# Recognition of an ArsR family regulator by a nanobody

The target is an ArsR family transcriptional regulator from Pseudomonas, possibly a single domain of it. Its binding site is largely helical, with hydrophobic side chains bordered by polar ones.

Target sequence: MLPLTALANSDRLRLLYLLSQGERNGSDLESMLGIQQPTLSQHLTVLRREELVKTRREGRQVFNRISTPAALAVIQTLYDQFCAGEAP

The binder is a 121-residue nanobody (VHH), starting from this sequence: QVQLVESGGGSVQAGGSLRLSCAASGVTSSILVMGWFRQAPGKQREFVAAISRRSGRTYYADSVKGRFTITRDNAKNTMYLQMDSLKPEDTAVYYCNAITLEGEGSLSQYWGQGTQVTVSS

Co-folded model of the target and the binder:
């Protein structure tokens, strides 16, 4: 069951789209999205609480990944329709 | 909005095949993604497969990759799940699911009533 409210934020959708391409740490997400650290952490907290994102630690680094294939289908479809600008 | 009706379930021996159908009606132009979930007795509902309505891109759970194929017929507003090389662990109620984009930009989910698939060894 997808937490659709969590997907209804444009920053969270962009964050989820990057994670659909592979596992990312917070530094990479900050630089790729241009989102400052307090806001990025708030979005990741929402996404973890909704079980859309899981984490793993490797030393001092925290890597984030999407946890369900059902979420991938919706995220990539939304991105293709509203963010990419060009259809595949 | 959207109503979903599954069909094609039944009983089959292990190694056999079944084809599920899900017909969508109502405001079908609002559908972004259609898919299948399944629920075995005493277990949580799990994702099986999905297809993007416009692009046709497909997504599969690891447990069904190479055995199940999801397709669509947009003219009939119908989605299909071809299930080959069936195993007893595929026994479950299979549910059709649709994710829609509403007119105000919010997302909604719709579910069918489910169709029973039983695979005996």
């Amino acid at each position: 069951m997808l937490p659709l409210t969590a997907l209804a934020n444009s920053d969270r959708l962009r964050l989820l789209y990057l994670l659909s391409q592979g596992e990312r740490n917070g530094s990479d997400l900050e630089s790729m999205l241009g989102i400052q650290q307090p806001t990025l952490s708030q979005h990741l907290t929402v996404l973890r609480r909704e079980e859309l994102v899981k984490t793993r630690r490797e030393g001092r680094q925290v890597f984030n990944r999407i946890s369900t294939p059902a979420a991938l289908a919706v995220i990539q479809t939304l991105y293709d329709q509203f963010c990419a600008g060009e259809a595949p | 909005q959207v109503q979903l009706v599954e069909s094609g379930g039944g009983s089959v021996q292990a190694g056999g095949s079944l084809r599920l159908s899900c017909a969508a009606s109502g405001v079908t132009s609002s559908i972004l993604v259609m898919g299948w979930f399944r629920q075995a007795p005493g277990k949580q509902r799990e994702f099986v497969a999905a297809i993007s309505r416009r692009s046709g891109r497909t997504y599969y759970a690891d447990s069904v990759k190479g055995r199940f194929t999801i397709t669509r017929d947009n003219a009939k507003n119908t989605m299909y799940l071809q299930m080959d090389s069936l195993k007893p662990e595929d026994t479950a109620v299979y549910y059709c699911n649709a994710i829609t984009l509403e007119g105000e930009g919010s997302l909604s989910q719709y579910w069918g009533q489910g169709t029973q698939v039983t695979v005996s060894s």

All structures and binding effects described here are computed predictions, not experimental findings. Numbering runs sequentially along each chain, without an antibody scheme.

Initially, the binder's CDR1, CDR2 and framework Phe47 cover the target from Pro69 to Leu78, with hydrogen bonds to Gln76 and Thr77. CDR3 reaches the target's Leu2, Leu4, Leu7, Val74, Leu78 and Phe82. Each design edits the binder and is compared with the reference, the best design up to that point.

## p.Arg54Val + p.Ile99Val

For binding to the target, p.Arg54Val + p.Ile99Val is predicted to be beneficial. In CDR2, Arg54 only grazes target Gln81, whereas valine rests against target Thr77 and Asp80. In CDR3, Val99 keeps target Val74 but gives up Leu2. The closer fit at position 54 may explain the gain, though neither edit is tested alone. This design becomes the reference.

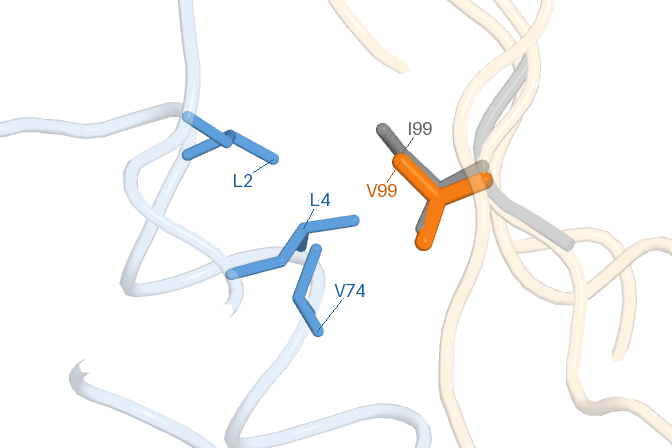
The p.Ile99Val edit, with the old side chain gray, the new one orange, and target Leu2, Leu4 and Val74 blue. These views use one predicted model apiece and draw its polar contacts as dashes; the text follows the consensus of the predictions, so the two can differ.

## p.Arg57Lys + p.Leu107Gln + p.Gln109Asp

Bearing these substitutions, the binder is expected to bind less strongly. Lys57 preserves the hydrogen bond to target Gln76, but polar Gln107 makes only glancing contact where leucine nestled against target Leu4, Leu7 and Leu78. Asp109 loses glutamine's contact with target Leu4 and its hydrogen bond to the Leu2 backbone. These CDR3 losses are the likely cost, and the reference stands.

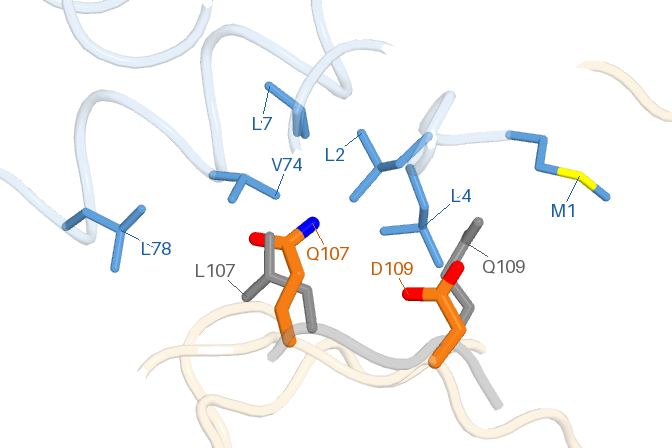
The p.Leu107Gln and p.Gln109Asp edits near target Leu2, Leu4, Leu7 and Leu78.

## p.Ser52Asp + p.Val99Ala + p.Leu107Thr

This variant is predicted to bind much less strongly. The model cannot place it reliably, so its contacts are unknown. The edits put a charge where Ser52 hydrogen-bonds to target Thr77 and shrink two side chains facing the target's Val74 and leucines. Any could be responsible, and none is kept.

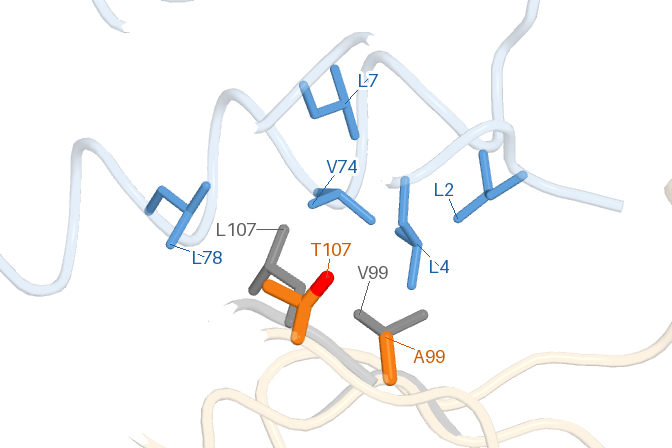
The p.Leu107Thr and p.Val99Ala edits laid onto the earlier pose, near target Leu4, Leu7, Val74 and Leu78.

## p.Leu32Phe + p.Tyr59Asn + p.Ser108Gly

The predicted consequence of these edits is greatly weakened binding, with no dependable pose. In the reference, Tyr59 lies against target Leu72 and Ala73 and hydrogen-bonds to Gln76; asparagine may be too short to do both. Phenylalanine might crowd the space Leu32 occupies beside target Thr77 and Leu78, while Ser108 has little contact to lose. The reference is unchanged.

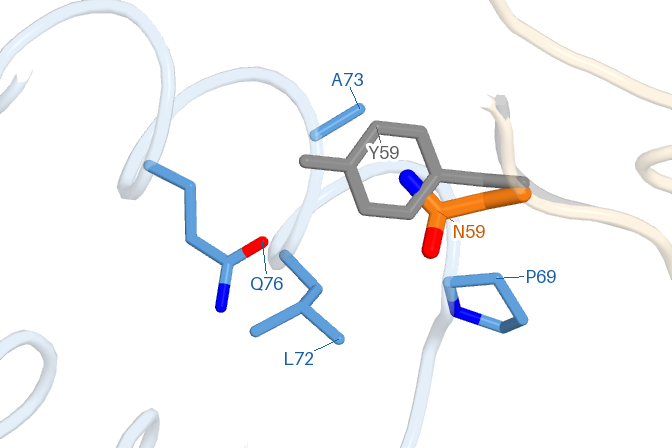
The p.Tyr59Asn edit laid onto the earlier pose, beside target Leu72, Ala73 and Gln76.

## p.Gly105Tyr + p.Leu107Phe

Our model suggests that this pair enhances recognition of the target. Gly105 has no lasting contact, but tyrosine reaches target Ser10 and Leu13. Phe107 retains target Leu4, Leu7 and Leu78 and adds Leu13, while binder Tyr59 settles against target Gln76. The two new rings plausibly bury more nonpolar surface. Both enter the reference.

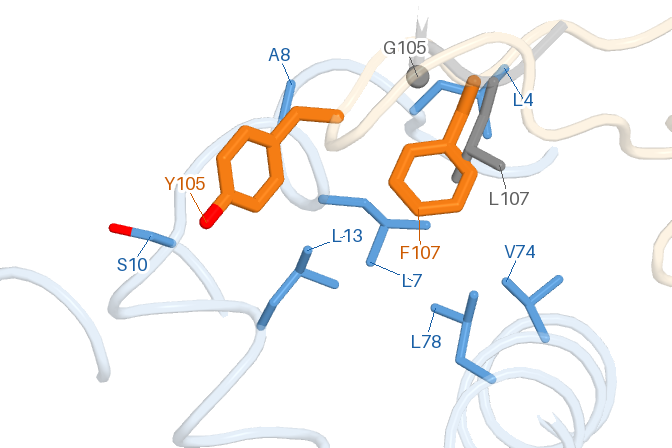
The p.Leu107Phe and p.Gly105Tyr edits among target Leu4, Leu7, Ser10, Leu13 and Leu78.

## p.Leu32Val + p.Val33Leu + p.Tyr59Thr

In the presence of these edits, modelled binding appears greatly diminished, and the pose is uncertain. The CDR1 edits stay hydrophobic but reshape the surface meeting target Ala73, Val74, Thr77 and Leu78. Threonine keeps a hydroxyl at position 59 without tyrosine's ring or reach. The effects cannot be separated, and the design is set aside.

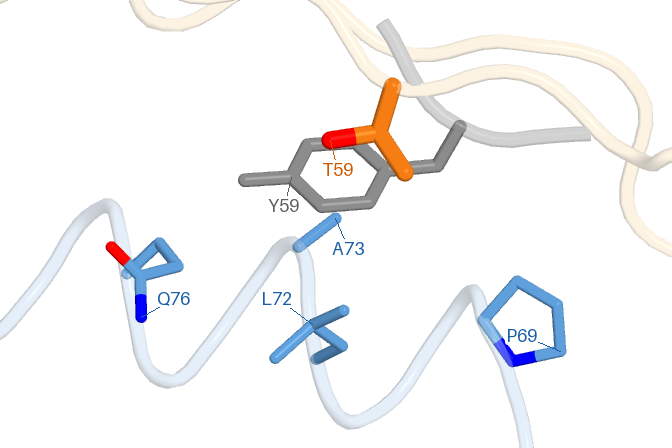
The p.Tyr59Thr edit beside target Pro69, Leu72, Ala73 and Gln76.

## p.Tyr59Arg + p.Phe107Tyr

For binding to the target, this pair is predicted to be strongly detrimental, leaving no trustworthy pose. Arginine brings a flexible, charged chain to the spot where Tyr59 covers target Leu72 and Ala73. Tyr107 could push a hydroxyl among target leucines that offer it no side-chain partner. Neither edit is retained.

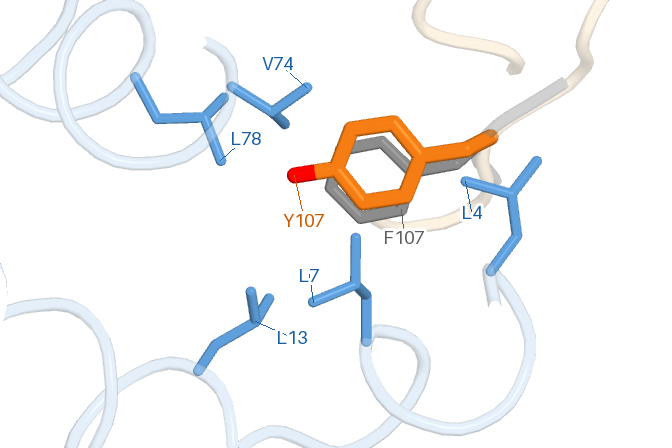
The p.Phe107Tyr edit laid onto the earlier pose, among target Leu4, Leu7, Leu13 and Leu78.

## p.Ser52Leu + p.Tyr105Gly

Bearing these substitutions, the binder is expected to bind far less strongly, and its placement is unresolved. Leucine cannot make serine's hydrogen bond to target Thr77, and glycine removes the ring beside target Ser10 and Leu13. Earlier designs hold a pose with Gly105, which casts suspicion on Leu52. The reference stays.

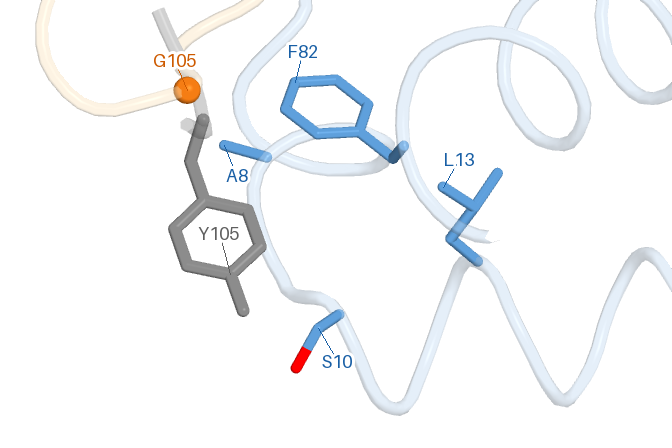
The p.Tyr105Gly edit near target Ala8, Ser10 and Leu13.

## p.Leu101Tyr + p.Ser106Thr + p.Ser108Gly

This variant is predicted to bind more strongly. Leu101 meets only target Phe82, whereas tyrosine spans Leu78, Phe82 and Pro88. Position 106 stays clear of the target, and position 108 still just brushes Leu4.

Elsewhere, binder Ser52 fits closer to target Thr77, and Phe107 gains target Val74. Binder Ser55 loses a hydrogen bond to target Asp80, and Tyr59 loses its packing against Gln76 while keeping that hydrogen bond. Tyr101 is the likeliest contributor, although effects on loop shape are possible. All three edits join the reference.

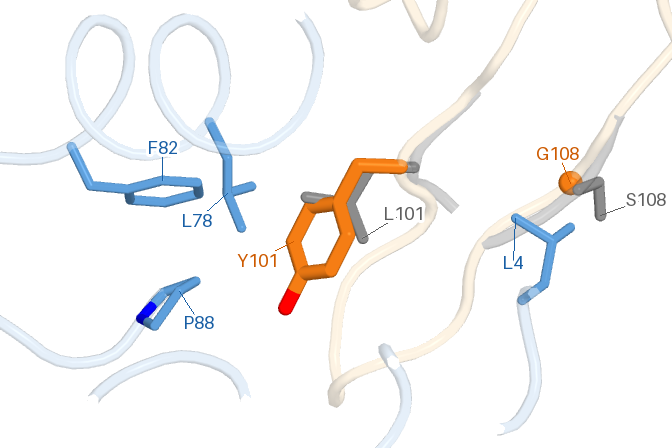
The p.Leu101Tyr and p.Ser108Gly edits with target Leu4, Leu78, Phe82 and Pro88.

## p.Val99Ala + p.Tyr105Phe

The predicted consequence of this pair is weakened binding. Ala99 scarcely reaches target Val74. Phe105 keeps the target contacts tyrosine now makes, Ala8, Ser10 and Leu13, and adds Pro88; binder Val54 gains target Gln81. A gap at position 99 may outweigh these additions, though the missing hydroxyl could also matter. The reference is retained.

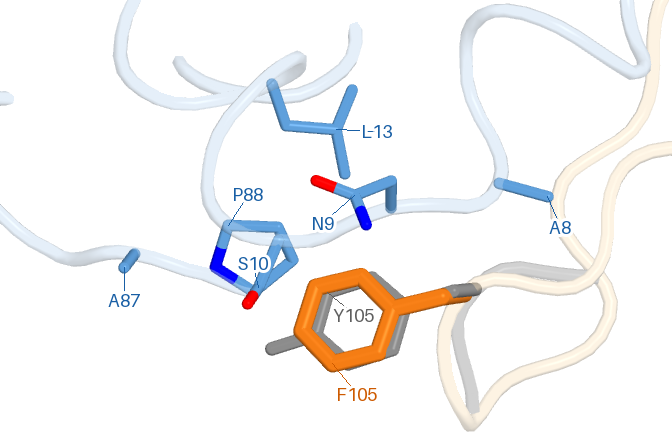
The p.Tyr105Phe edit beside target Ala8, Ser10, Leu13 and Pro88.

## p.Tyr59Arg + p.Tyr101Trp

Our model suggests that this pair severely hinders recognition, and it finds no convincing pose. Arg59 again removes the ring over target Leu72 and Ala73. Tryptophan may be too bulky between target Leu78, Phe82 and Pro88, but it cannot be judged apart from Arg59. Both edits are dropped.

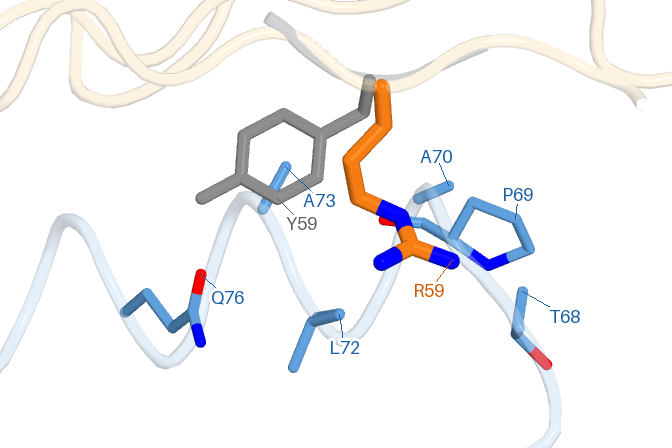
The p.Tyr59Arg edit laid onto the earlier pose, near target Leu72, Ala73 and Gln76.

## p.Tyr101Ser + p.Phe107Leu

In the presence of this pair, modelled binding appears sharply diminished. Ser101 no longer holds the target, and Leu107 keeps target Leu4 and Leu7 but releases Leu13, Val74 and Leu78. Binder Gln109 also leaves target Leu4, though Tyr59 regains packing on Gln76. Both rings had covered target Leu78, so exposing it may be costly. The reference stands.

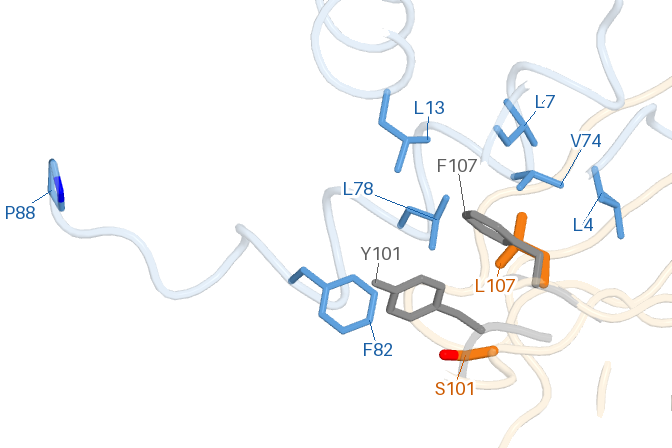
The p.Phe107Leu and p.Tyr101Ser edits around target Leu4, Leu7, Leu78 and Phe82.

## p.Tyr101Leu + p.Tyr105Gly

For binding to the target, these two reversions are predicted to be highly detrimental. Leu101 retains only target Phe82, and Gly105 merely skims target Ala8. Binder Ser52 and Phe107 also ease away from target Thr77 and Val74, respectively, suggesting that the tyrosines help seat other residues. The reference keeps both.

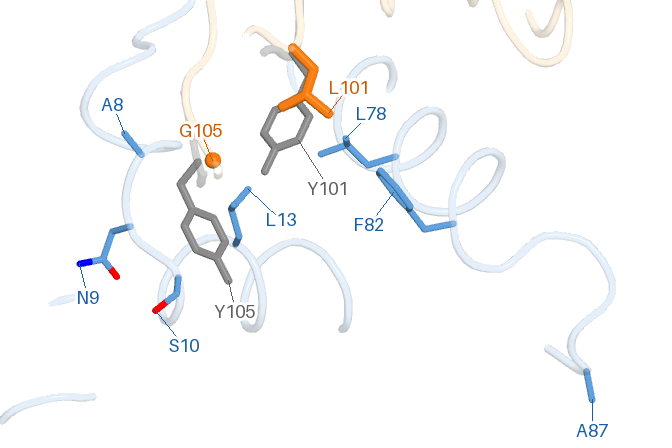
The p.Tyr105Gly and p.Tyr101Leu edits near target Ala8, Ser10, Leu13, Leu78 and Phe82.

## p.Val99Asn + p.Tyr101Phe

Bearing these substitutions, the binder is expected to bind much less strongly. Asn99 still meets target Val74, and Phe101 keeps target Leu78 and Phe82 but loses Pro88. Binder Phe107 slips from target Val74, while Val54 gains Gln81. Such modest shifts do not fully explain the drop; burying a polar amide against valine may contribute. Neither edit is adopted.

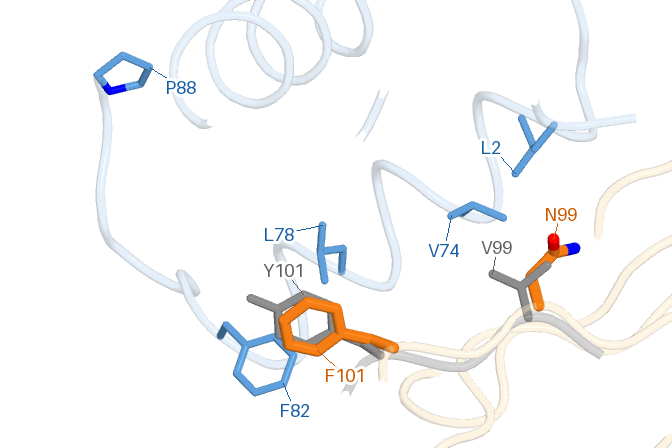
The p.Tyr101Phe and p.Val99Asn edits with target Val74, Leu78, Phe82 and Pro88.

## p.Arg57His + p.Tyr101Leu

This variant is predicted to bind far less strongly. His57 loses the hydrogen bond to target Gln76 that the longer arginine and lysine both make. Leu101 has only marginal contact with target Leu78. Binder Val54 lets go of target Thr77 and Asp80, and Phe107 of Leu13, so both loops seem to loosen. The reference is unchanged.

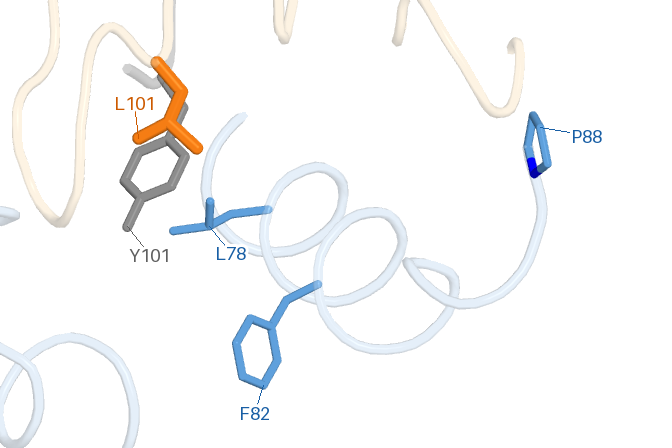
The p.Tyr101Leu edit beside target Leu78, Phe82 and Pro88.

## p.Leu32Pro + p.Arg57Thr + p.Tyr59Asp

The predicted consequence of these edits is severely weakened binding, without a reliable pose. Proline may distort CDR1 beside target Thr77 and Leu78. The short Thr57 and Asp59 replace both residues that hydrogen-bond to target Gln76 and may fail to reach it. The design is discarded.

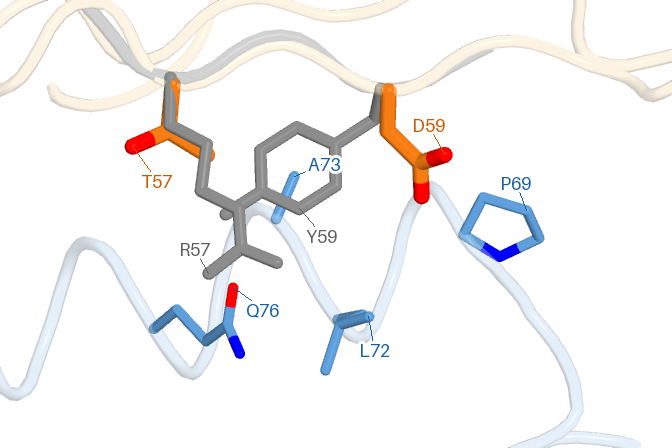
The p.Tyr59Asp and p.Arg57Thr edits laid onto the earlier pose, near target Leu72, Ala73 and Gln76.

## p.Tyr101Ala + p.Tyr105Gly

Our model suggests that this pair strongly hinders recognition. Ala101 gives up target Leu78, Phe82 and Pro88, while Gly105 only grazes target Ala8. Binder Val54 loses target Asp80, and Phe107 loses Val74. Such small residues presumably leave the hydrophobic surface uncovered, and the reference remains.

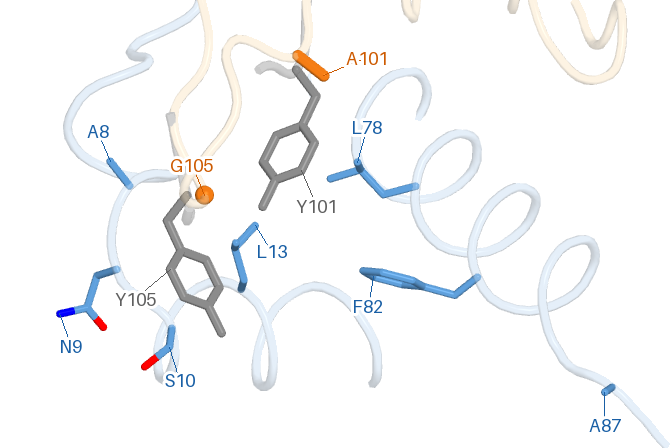
The p.Tyr105Gly and p.Tyr101Ala edits near target Ala8, Ser10, Leu13, Leu78 and Phe82.

## What the target wants from a binder

The best design carries p.Arg54Val + p.Ile99Val + p.Leu101Tyr + p.Gly105Tyr + p.Ser106Thr + p.Leu107Phe + p.Ser108Gly. It is predicted to bind far better than the starting nanobody, with moderate confidence in the modelled interface.

Final sequence: QVQLVESGGGSVQAGGSLRLSCAASGVTSSILVMGWFRQAPGKQREFVAAISRVSGRTYYADSVKGRFTITRDNAKNTMYLQMDSLKPEDTAVYYCNAVTYEGEYTFGQYWGQGTQVTVSS

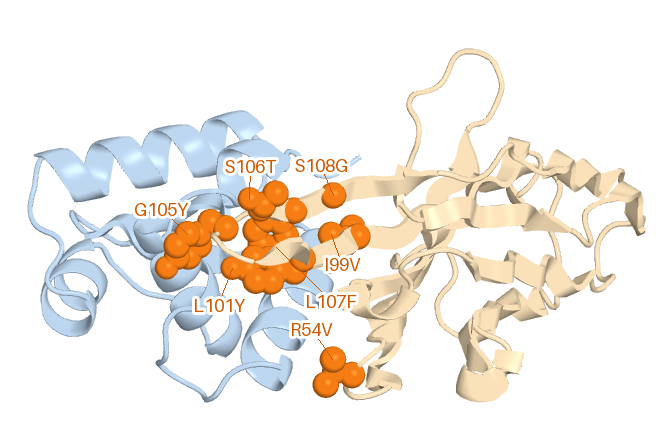
The final complex, with the target pale blue, the binder pale orange, and side chains that differ from the start as orange spheres.

The predictions favor three aromatic residues in the binder's CDR3: Tyr101 against target Leu78, Phe82 and Pro88; Tyr105 against Ala8, Ser10 and Leu13; and Phe107 among the target's leucines and Val74. Binder position 99 suits a compact, branched hydrophobic residue, and Gln109 supplies a hydrogen bond to the target backbone.

In CDR2, they favor a small hydrogen-bonding Ser52 and a compact Val54 at target Thr77, with a long donor at position 57 and Tyr59 both engaging target Gln76. Binder Leu32, Val33, Phe47 and Trp111 complete the nonpolar contact.

The changes to avoid are shrinking the CDR3 rings, putting polar groups at positions 99 or 107, and replacing Leu32, Ser52 or Tyr59. Every design altering one of those last three lacks a reliable pose. Because edits always come in combination, each single-position preference remains an inference.